User: The target is a RelE/ParE family toxin of a type II toxin-antitoxin system, from Planctomycetota. The binder is a nanobody, with each chain numbered straight through from its first residue.
Target sequence: MSYDVVILRRAEEQLVEIATWISQRSLDGAARWLDAFDAATHQLRENPLNSSLAPEDEFVETEIRHVFFRTRRGATYRAIFTIIDREVRVLQVRGPGQSLVRPEDLPK
Starting nanobody: QVQLVESGGGLVQAGGSLRLSCAASGSVSNIRWMGWYRQAPGKQRELVAAIVFGRVTLYADSVKGRFTLSRDNAKNTVYLQMNSLKPEDTAVYYCNVQSLERYWGQGTQVTVSS

Structure prediction before any mutation:
């Protein structure tokens, strides 16, 4: 009934980079931020179609969606994903002010 | 279902060393976070050290240079080498693994006497 959530290599790299950056200011903040990401992926396990289409969806034929997550005092991030069969594939993670993912970095 | 088995705690004099281990077993895939928290009596649980996606190790400032976290990827096991132990390191140490869900071990007591 639920979906499998798979974090692809580029998204994993971005999660590590962001968590490391946050940890330089607050180790607990990095932990809470990763918990917020995990909560978002839990929502995707149950109902990924409830998440809206991402702006990137307009650049490619593959359906691209996103889900937002944040800590109480932190900026809002978004996880960009696609759905293939029963898998939610997390493609990238974007922070505030970041440009859209370029079409060449999205699945065809 | 993930099961965490912790070991290596005990009583040690200040300046001494202990090595904690935590083995994760069961349906373990896509581990995103694996590490150690601790909780002293009357205090909140705090992060001690963790490996994020098997790539970067984060440490609390209070343990940097004294504690080393390492991982045996083949066994899904993390080790916390604790050197130069101080009485303020006395706490119950909990293993924590996060995949799609967060799992906690039962805790292992570390007591550092002066």
């Amino acid at each position: 009934m639920s979906y499998d959530v798979v974090i692809l290599r580029r998204a994993e790299e971005q999660l590590v980079e962001i968590a490391t950056w946050i940890s330089q200011r607050s180790l607990d903040g990095a932990a809470r931020w990763l918990d917020a990401f995990d909560a978002a992926t839990h929502q995707l396990r149950e109902n990924p179609l409830n998440s809206s289409l991402a702006p990137e969806d307009e650049f490619v034929e593959t359906e691209i969606r996103h889900v937002f997550f944040r800590t109480r005092r932190g900026a809002t991030y978004r996880a960009i994903f696609t759905i293939i069969d029963r898998e939610v594939r997390v493609l990238q993670v974007r922070g505030p002010g970041q440009s859209l993912v370029r079409p060449e970095d999205l699945p065809k | 279902q993930v099961q965490l088995v912790e070991s290596g705690g005990g009583l040690v004099q200040a300046g001494g060393s202990l090595r904690l281990s935590c083995a994760a077993s069961g349906s373990v895939s896509n581990i995103r976070w694996m590490g150690w928290y601790r909780q002293a009596p009357g205090k909140q649980r705090e992060l001690v050290a963790a490996i994020v996606f098997g790539r970067v190790t984060l440490y609390a400032d209070s343990v940097k240079g004294r504690f080393t976290l390492s991982r045996d990827n083949a066994k899904n096991t993390v080790y916390l080498q604790m050197n130069s132990l101080k009485p303020e390191d006395t706490a119950v140490y909990y293993c924590n693994v996060q995949s799609l869900e967060r799992y906690w071990g039962q805790g292992t007591q570390v007591t550092v006497s002066s």
How does the starting design sit?

Advisor: It lies across the target's helices and reaches the strand residue I7. In CDR2, the binder's F53 packs against the target's I7, E12, L15 and V16, V52 meets L34, L58 meets S23 and L27, and R55 pairs with E12. In CDR1, R32 forms a salt bridge with D38 and a hydrogen bond with T41, while W33 covers A31 and L34. In CDR3, E101 pairs with R45 and R102 with D35. No binding was measured for any of this: structures and outcomes alike are computed.

User: Trial 1 changes V52, in CDR2, to leucine. Can I order V52L without worrying about losing binding?

Advisor: Yes, binding should improve, and by a large margin in the predictions. V52L becomes the running best. Both side chains pack on the target's L34, and W33 loses its contact with A31, so the contact list doesn't explain the gain. Leucine's extra bulk may fill the greasy surface better.

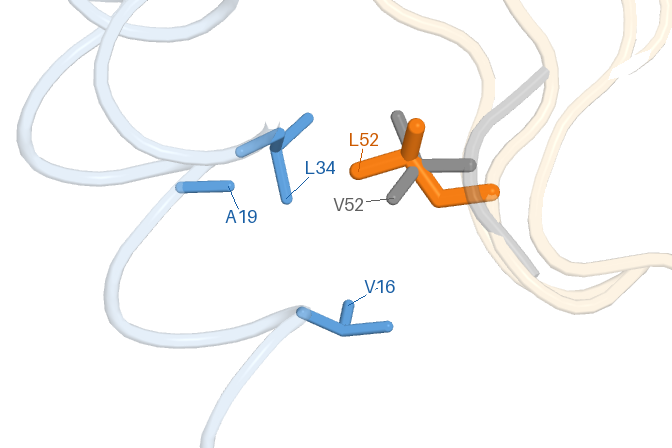
V52L beside the target's V16, A19 and L34, with the old side chain in gray, the new one in orange and the target's residues in blue. Only one of the repeated predictions is pictured each time, with dashes for its possible hydrogen bonds; the discussion ignores those that don't recur across predictions.

User: Trial 2 turns to CDR1, where W33 packs on the target's L34. Does W33M give this binder better affinity for the target than the running best has?

Advisor: No, poorer affinity is predicted, so the running best stays. M33 hardly reaches L34, and the binder's L52 loses that residue too, while F53 lets go of I7. New contacts from R32 to F37 and from Q98 to D35 don't make up for it. Methionine probably covers less surface than the broad tryptophan ring.

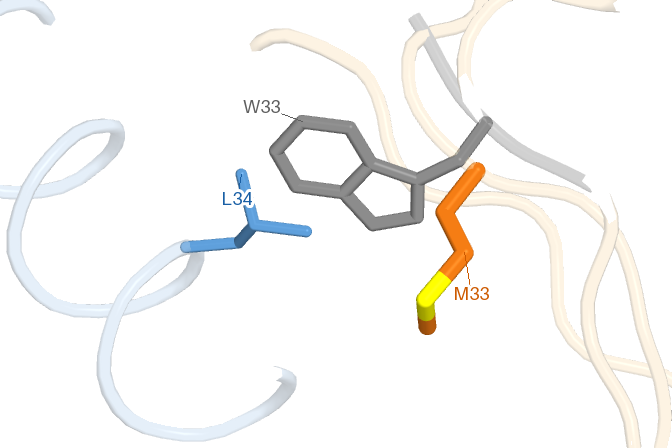
W33M beside the target's L34.

User: Trial 3 is next door. R32 packs on the target's I7, pairs with D38 and hydrogen-bonds to T41. Briefly: R32I and binding?

Advisor: Impairs it, according to the model, and the running best is unchanged. I32 still packs on D38, but an uncharged side chain can't form the salt bridge, and the hydrogen bond to T41 goes as well. Elsewhere, the binder's E101 loses its salt bridge with R45. Losing a positive charge beside D38 is the likely reason.

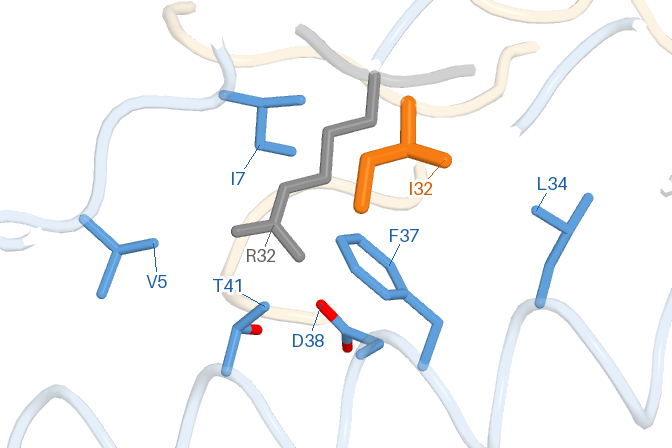
R32I beside the target's V5, I7, L34, F37, D38 and T41.

User: Trial 4 joins two CDR2 changes, L52M and L58F. Is it correct to say that the L52M + L58F variant outperforms the running best in binding the target?

Advisor: Incorrect; it is predicted to underperform badly, and the running best stands. On paper M52 gains, touching the target's L15, V16 and A19 as well as L34, and F58 keeps L58's contacts with T20, S23 and L27. F53, however, loses I7. More contacts don't mean a better prediction here, and the pair can't show which change does the harm.

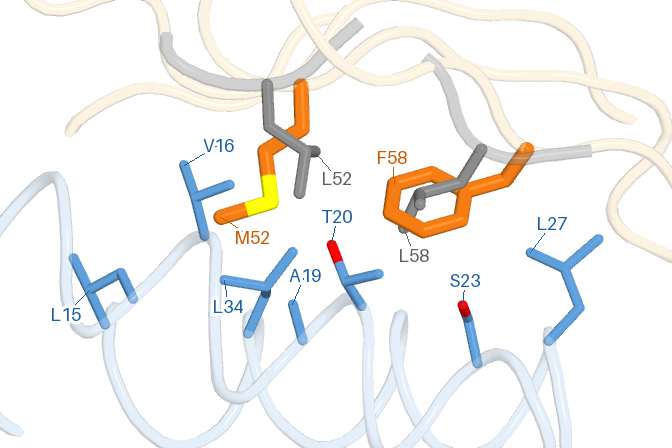
L52M and L58F beside the target's L15, V16, A19, T20, S23, L27 and L34.

User: Trial 5 makes one of those changes alone. Can I order L52M without worrying about losing binding?

Advisor: No, binding likely drops, again by a lot, so the running best holds. M52 packs on the target's A19 and L34, yet R32 loses its hydrogen bond to T41, F53 loses I7 and V56 loses V16. Methionine is therefore predicted to be harmful on its own, perhaps because its flexible chain settles less well than leucine. What L58F adds remains unknown.

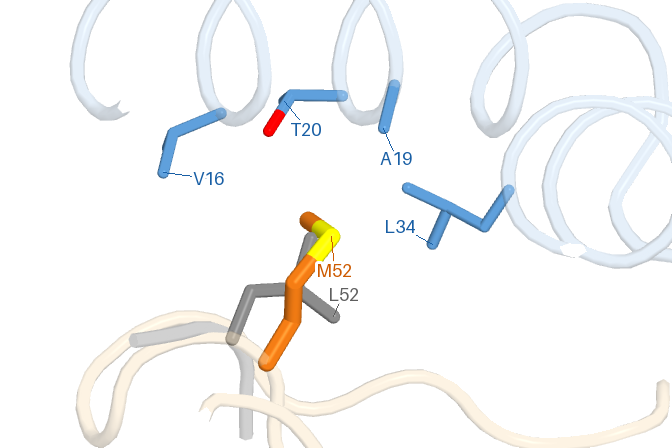
L52M beside the target's V16, A19, T20 and L34.

User: Trial 6 stays at that position with a branched side chain. Does L52I give this binder better affinity for the target than the running best has?

Advisor: No, much poorer affinity is predicted, and the running best is kept. I52 still packs on the target's L34; the listed loss is the distant salt bridge between the binder's E101 and R45. Isoleucine is as large and greasy as leucine, so shape, rather than bulk alone, probably matters here.

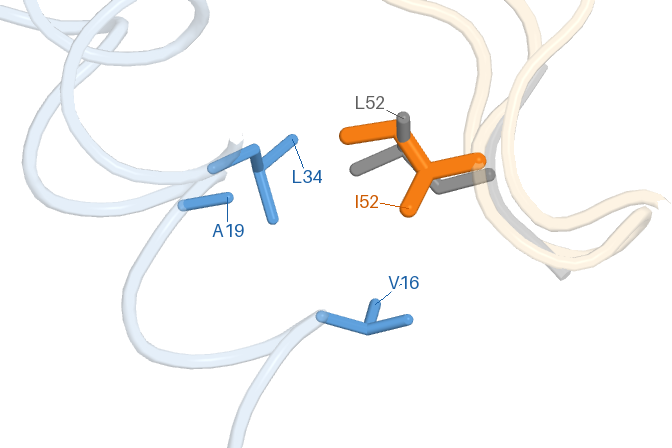
L52I beside the target's V16, A19 and L34.

User: Trial 7 moves to F53, whose ring packs on the target's I7, E12, L15 and V16. Briefly: F53L and binding?

Advisor: Impairs it severely in the predictions, leaving the running best in place. L53 keeps only V16 of those four partners, and R32 loses its hydrogen bond to T41. Leucine is greasy but has no flat ring, and is probably too small to cover the same patch.

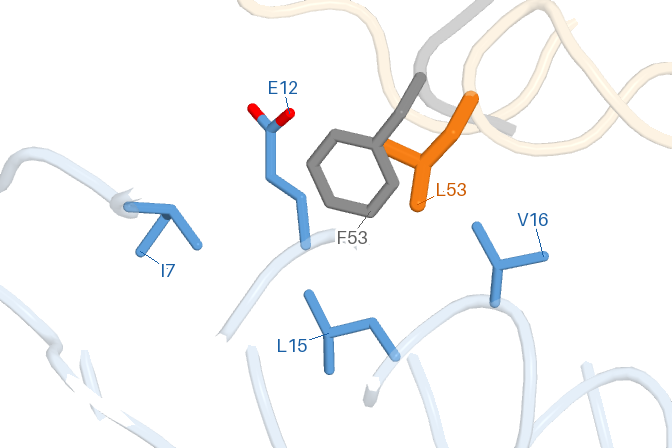
F53L beside the target's I7, E12, L15 and V16.

User: Trial 8 is at the far end of CDR2, where L58 packs on the target's T20, S23 and L27. Is it correct to say that the L58V variant outperforms the running best in binding the target?

Advisor: Incorrect; it is expected to underperform by a wide margin, so the running best remains. The shorter V58 reaches only L27. W33 gains A31, L52 trades L34 for A19, and F53 picks up L34, but R32 loses both I7 and T41. The smaller side chain probably leaves part of the surface uncovered.

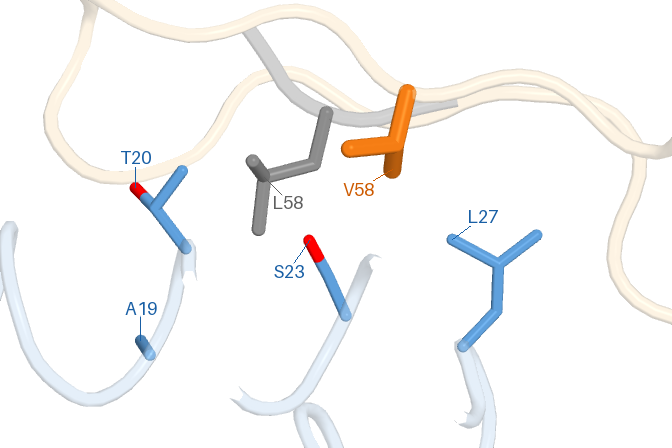
L58V beside the target's A19, T20, S23 and L27.

User: Trial 9 combines L52I with V56F, both in CDR2; V56 packs on the target's V16. Can I order L52I + V56F without worrying about losing binding?

Advisor: No, binding likely drops, though the predicted loss is smaller than for L52I alone. The running best stays. I52 now packs on V16 instead of L34, and F56 meets V16 just as V56 does. The larger ring gains no listed partner, and the contacts don't say why the pair fares less badly.

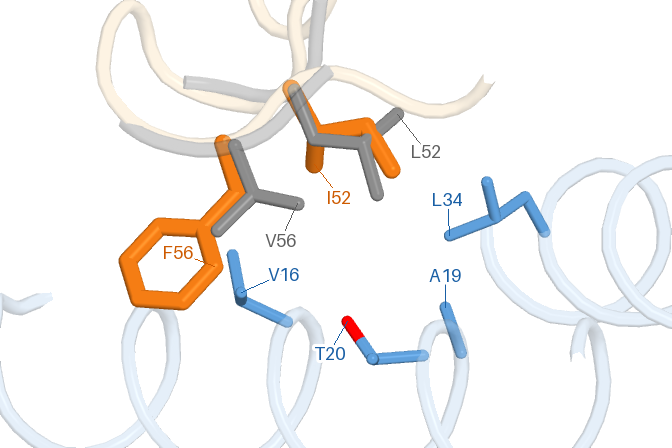
L52I and V56F beside the target's V16, A19, T20 and L34.

User: Trial 10 concerns R55 in CDR2. It pairs with the target's E12 but also sits near R9, a like charge. Does R55H give this binder better affinity for the target than the running best has?

Advisor: No, poorer affinity is predicted, and the running best is unchanged. H55 barely meets E12, so the salt bridge disappears along with the crowding of like charges. Histidine is shorter and usually mostly uncharged, which probably makes it a weak replacement.

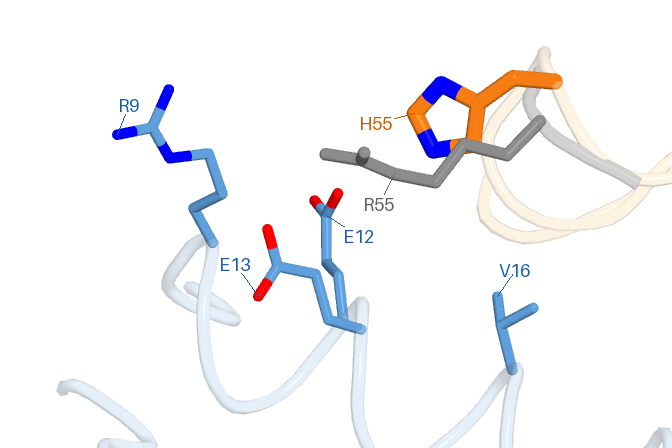
R55H beside the target's R9, E12, E13 and V16.

User: Trial 11 returns to F53 and keeps the ring, adding a hydroxyl. Briefly: F53Y and binding?

Advisor: Impairs it strongly, the model says, so the running best stands. Y53 still packs on the target's E12, L15 and V16 but loses I7. W33 gains A31, while R32 loses its hydrogen bond to T41 and L100 its packing on R45. A polar hydroxyl is probably unwelcome in so greasy a spot.

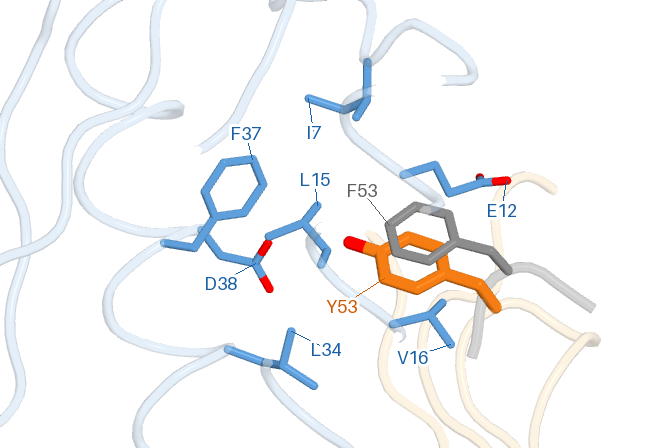
F53Y beside the target's I7, E12, L15, V16, L34, F37 and D38.

User: Trial 12 goes to CDR3, where L100 packs on the target's H42 and R45. Is it correct to say that the L100A variant outperforms the running best in binding the target?

Advisor: Correct; it is predicted to outperform it, and L100A joins V52L in the new running best. The small side chain gives up the packing, while A100's backbone forms a hydrogen bond with R45. A greasy leucine probably gains little beside these polar residues.

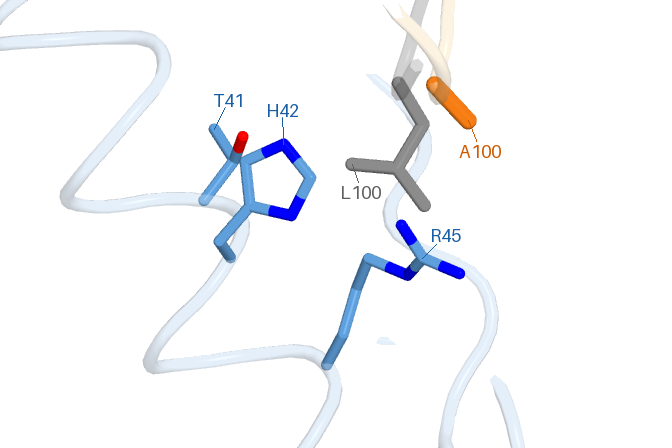
L100A beside the target's T41, H42 and R45.

User: Trial 13 is its neighbor S99, which only grazes the target's D38. Can I order S99D without worrying about losing binding?

Advisor: No, binding likely drops, and steeply. The running best is kept. D99 has no steady contact with the target. It does bring a negative charge toward a region that already holds D35 and D38, so repulsion is a plausible cause.

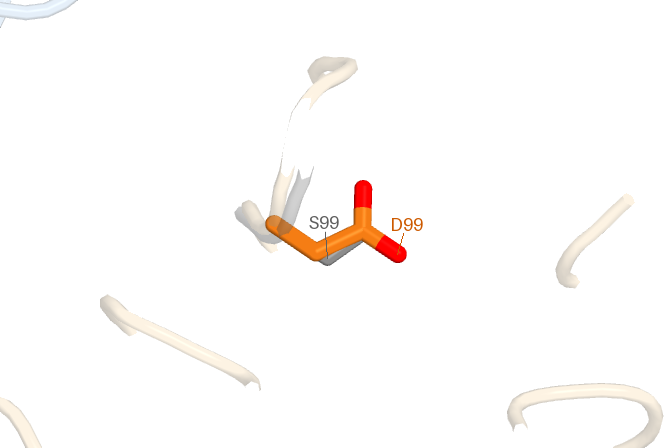
S99D, with no target residue close enough to be drawn.

User: Trial 14 revisits L58 with a polar side chain. Does L58T give this binder better affinity for the target than the running best has?

Advisor: No, far poorer affinity is predicted, and the running best stays. T58 just brushes S23, losing T20 and L27. L52 gains A19, Q98 gains a hydrogen bond to D35, and E46 moves away from the like charge of D28, but R32 loses T41 and L47 loses A31. Threonine is probably too small and too polar to replace leucine.

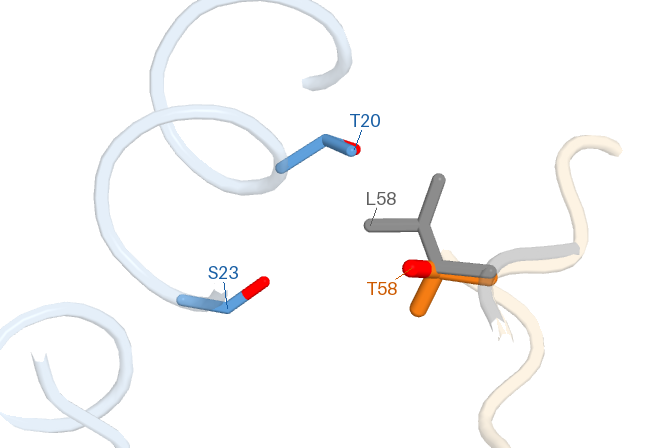
L58T beside the target's T20 and S23, with the old binder laid onto the new pose.

User: Trial 15 tries a branched, ringless side chain at F53. Briefly: F53I and binding?

Advisor: Impairs it greatly by prediction, so the running best holds. The model doesn't settle on a trustworthy arrangement for this variant, so its contacts can't be read. The loss of the aromatic ring is the likeliest culprit.

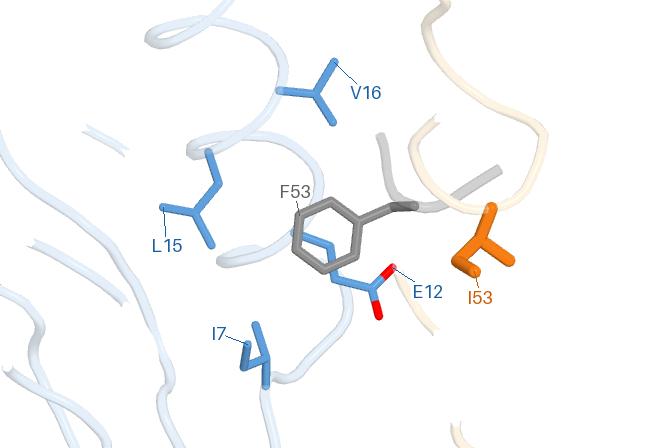
F53I laid onto the earlier design's pose, beside the target's I7, E12, L15 and V16.

User: Trial 16 pairs W33R in CDR1 with R55L in CDR2. Is it correct to say that the W33R + R55L variant outperforms the running best in binding the target?

Advisor: Correct; better binding is predicted, and both changes enter the running best. R33 keeps L34 and adds salt bridges with the target's D35 and D38. L55 gives up the salt bridge with E12 but packs on E12, E13 and V16. Q98 loses its hydrogen bond to D38. Positive charge facing two aspartates probably helps, but the trial can't divide the credit.

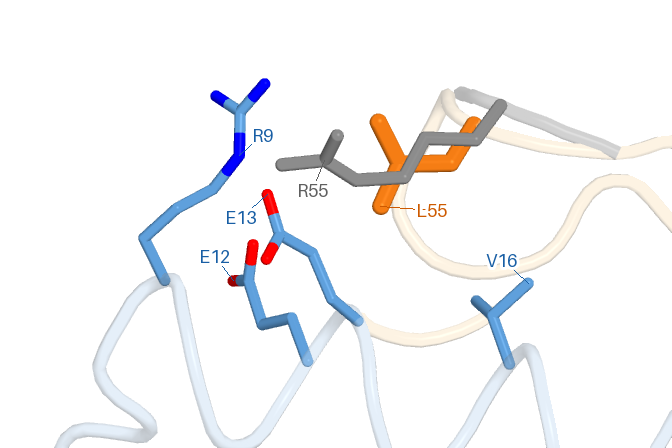
The R55L half of the pair, beside the target's R9, E12, E13 and V16.

User: Trial 17 tests R33 again. Can I order R33Y without worrying about losing binding?

Advisor: Yes, binding should hold steady: the prediction is about level, so the running best keeps R33. Y33 packs on L34 and D38 and hydrogen-bonds to D38, replacing the two salt bridges, while F53 loses V16. A ring with a polar end apparently serves about as well as a charge here.

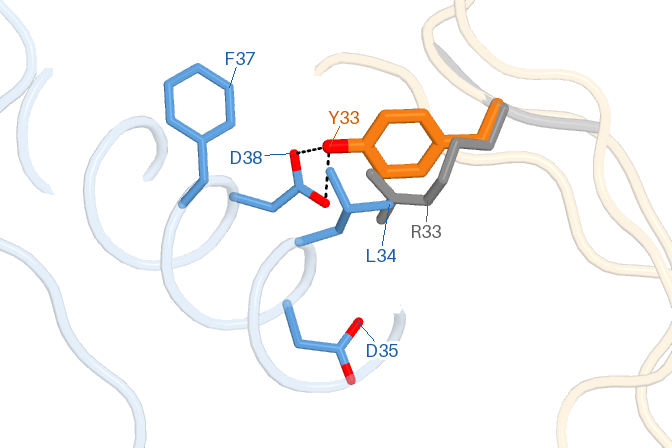
R33Y beside the target's L34, D35, F37 and D38.

User: Trial 18 joins R32Q in CDR1 with L52V in CDR2, which restores the starting residue at 52. Does R32Q + L52V give this binder better affinity for the target than the running best has?

Advisor: No, poorer affinity is predicted, and the running best stands. Q32 still packs on I7 but loses the salt bridge with D38 and the hydrogen bond to T41. V52 packs on V16 instead of L34, and L58 loses T20. Glutamine's lack of charge probably contributes, though the two effects can't be separated.

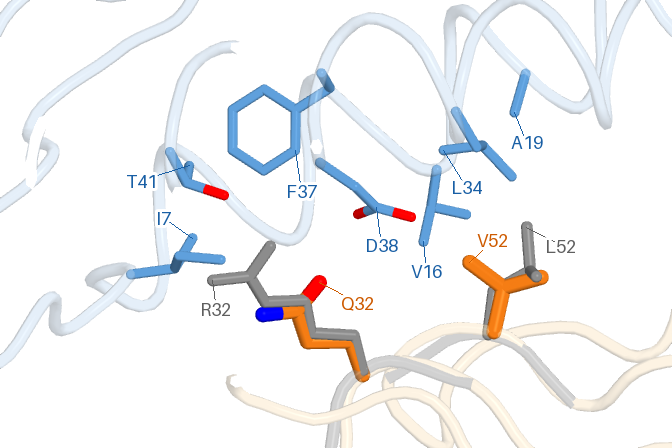
R32Q and L52V beside the target's I7, V16, A19, L34, F37, D38 and T41.

User: Trial 19 strips the side chain from V56 in CDR2. Briefly: V56G and binding?

Advisor: No real effect is predicted, and the running best keeps V56. G56 scarcely meets V16. L52 gains V16 and L58 gains S23, while F53 loses V16 and E46 moves away from D28. V56's small contact probably contributes little.

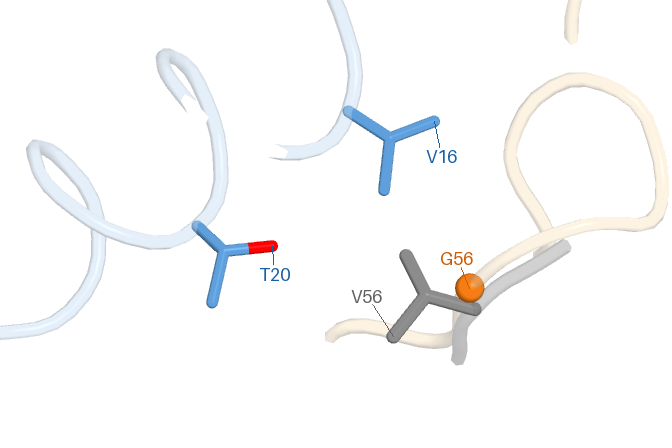
V56G beside the target's V16 and T20.

User: Which design finishes as the overall best?

Advisor: The one from trial 16, carrying V52L, L100A, W33R and R55L. It is predicted to bind far better than the start, and its modelled interface is confident.
Final nanobody: QVQLVESGGGLVQAGGSLRLSCAASGSVSNIRRMGWYRQAPGKQRELVAAILFGLVTLYADSVKGRFTLSRDNAKNTVYLQMNSLKPEDTAVYYCNVQSAERYWGQGTQVTVSS

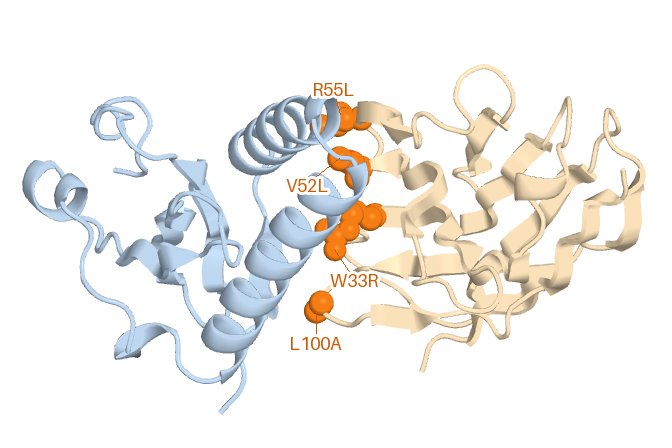
The whole final complex, with the target in pale blue, the binder in pale orange and the side chains that differ from the start as orange spheres.

User: What does this target want from a binder?

Advisor: The predictions favor a greasy CDR2 core flanked by positive charge. Position 53 needs phenylalanine against I7, E12, L15 and V16; leucine, isoleucine and tyrosine all fare far worse. Position 52 favors leucine over valine, methionine and isoleucine, and position 58 favors leucine over valine and threonine, with phenylalanine tested only alongside L52M.

In CDR1, keep R32 facing D38 and T41. Position 33 accepts arginine or tyrosine near D35 and D38, but methionine did poorly in the earlier background. At 55, histidine looks weak and leucine is promising, though leucine was tried only together with W33R. In CDR3, alanine suits position 100, and an added negative charge at 99 is best avoided. Position 56 tolerates glycine, so it is a poor place to look for gains.

Judge a change by more than its contact count: methionine at 52 touched more of the target and was still predicted to bind far worse.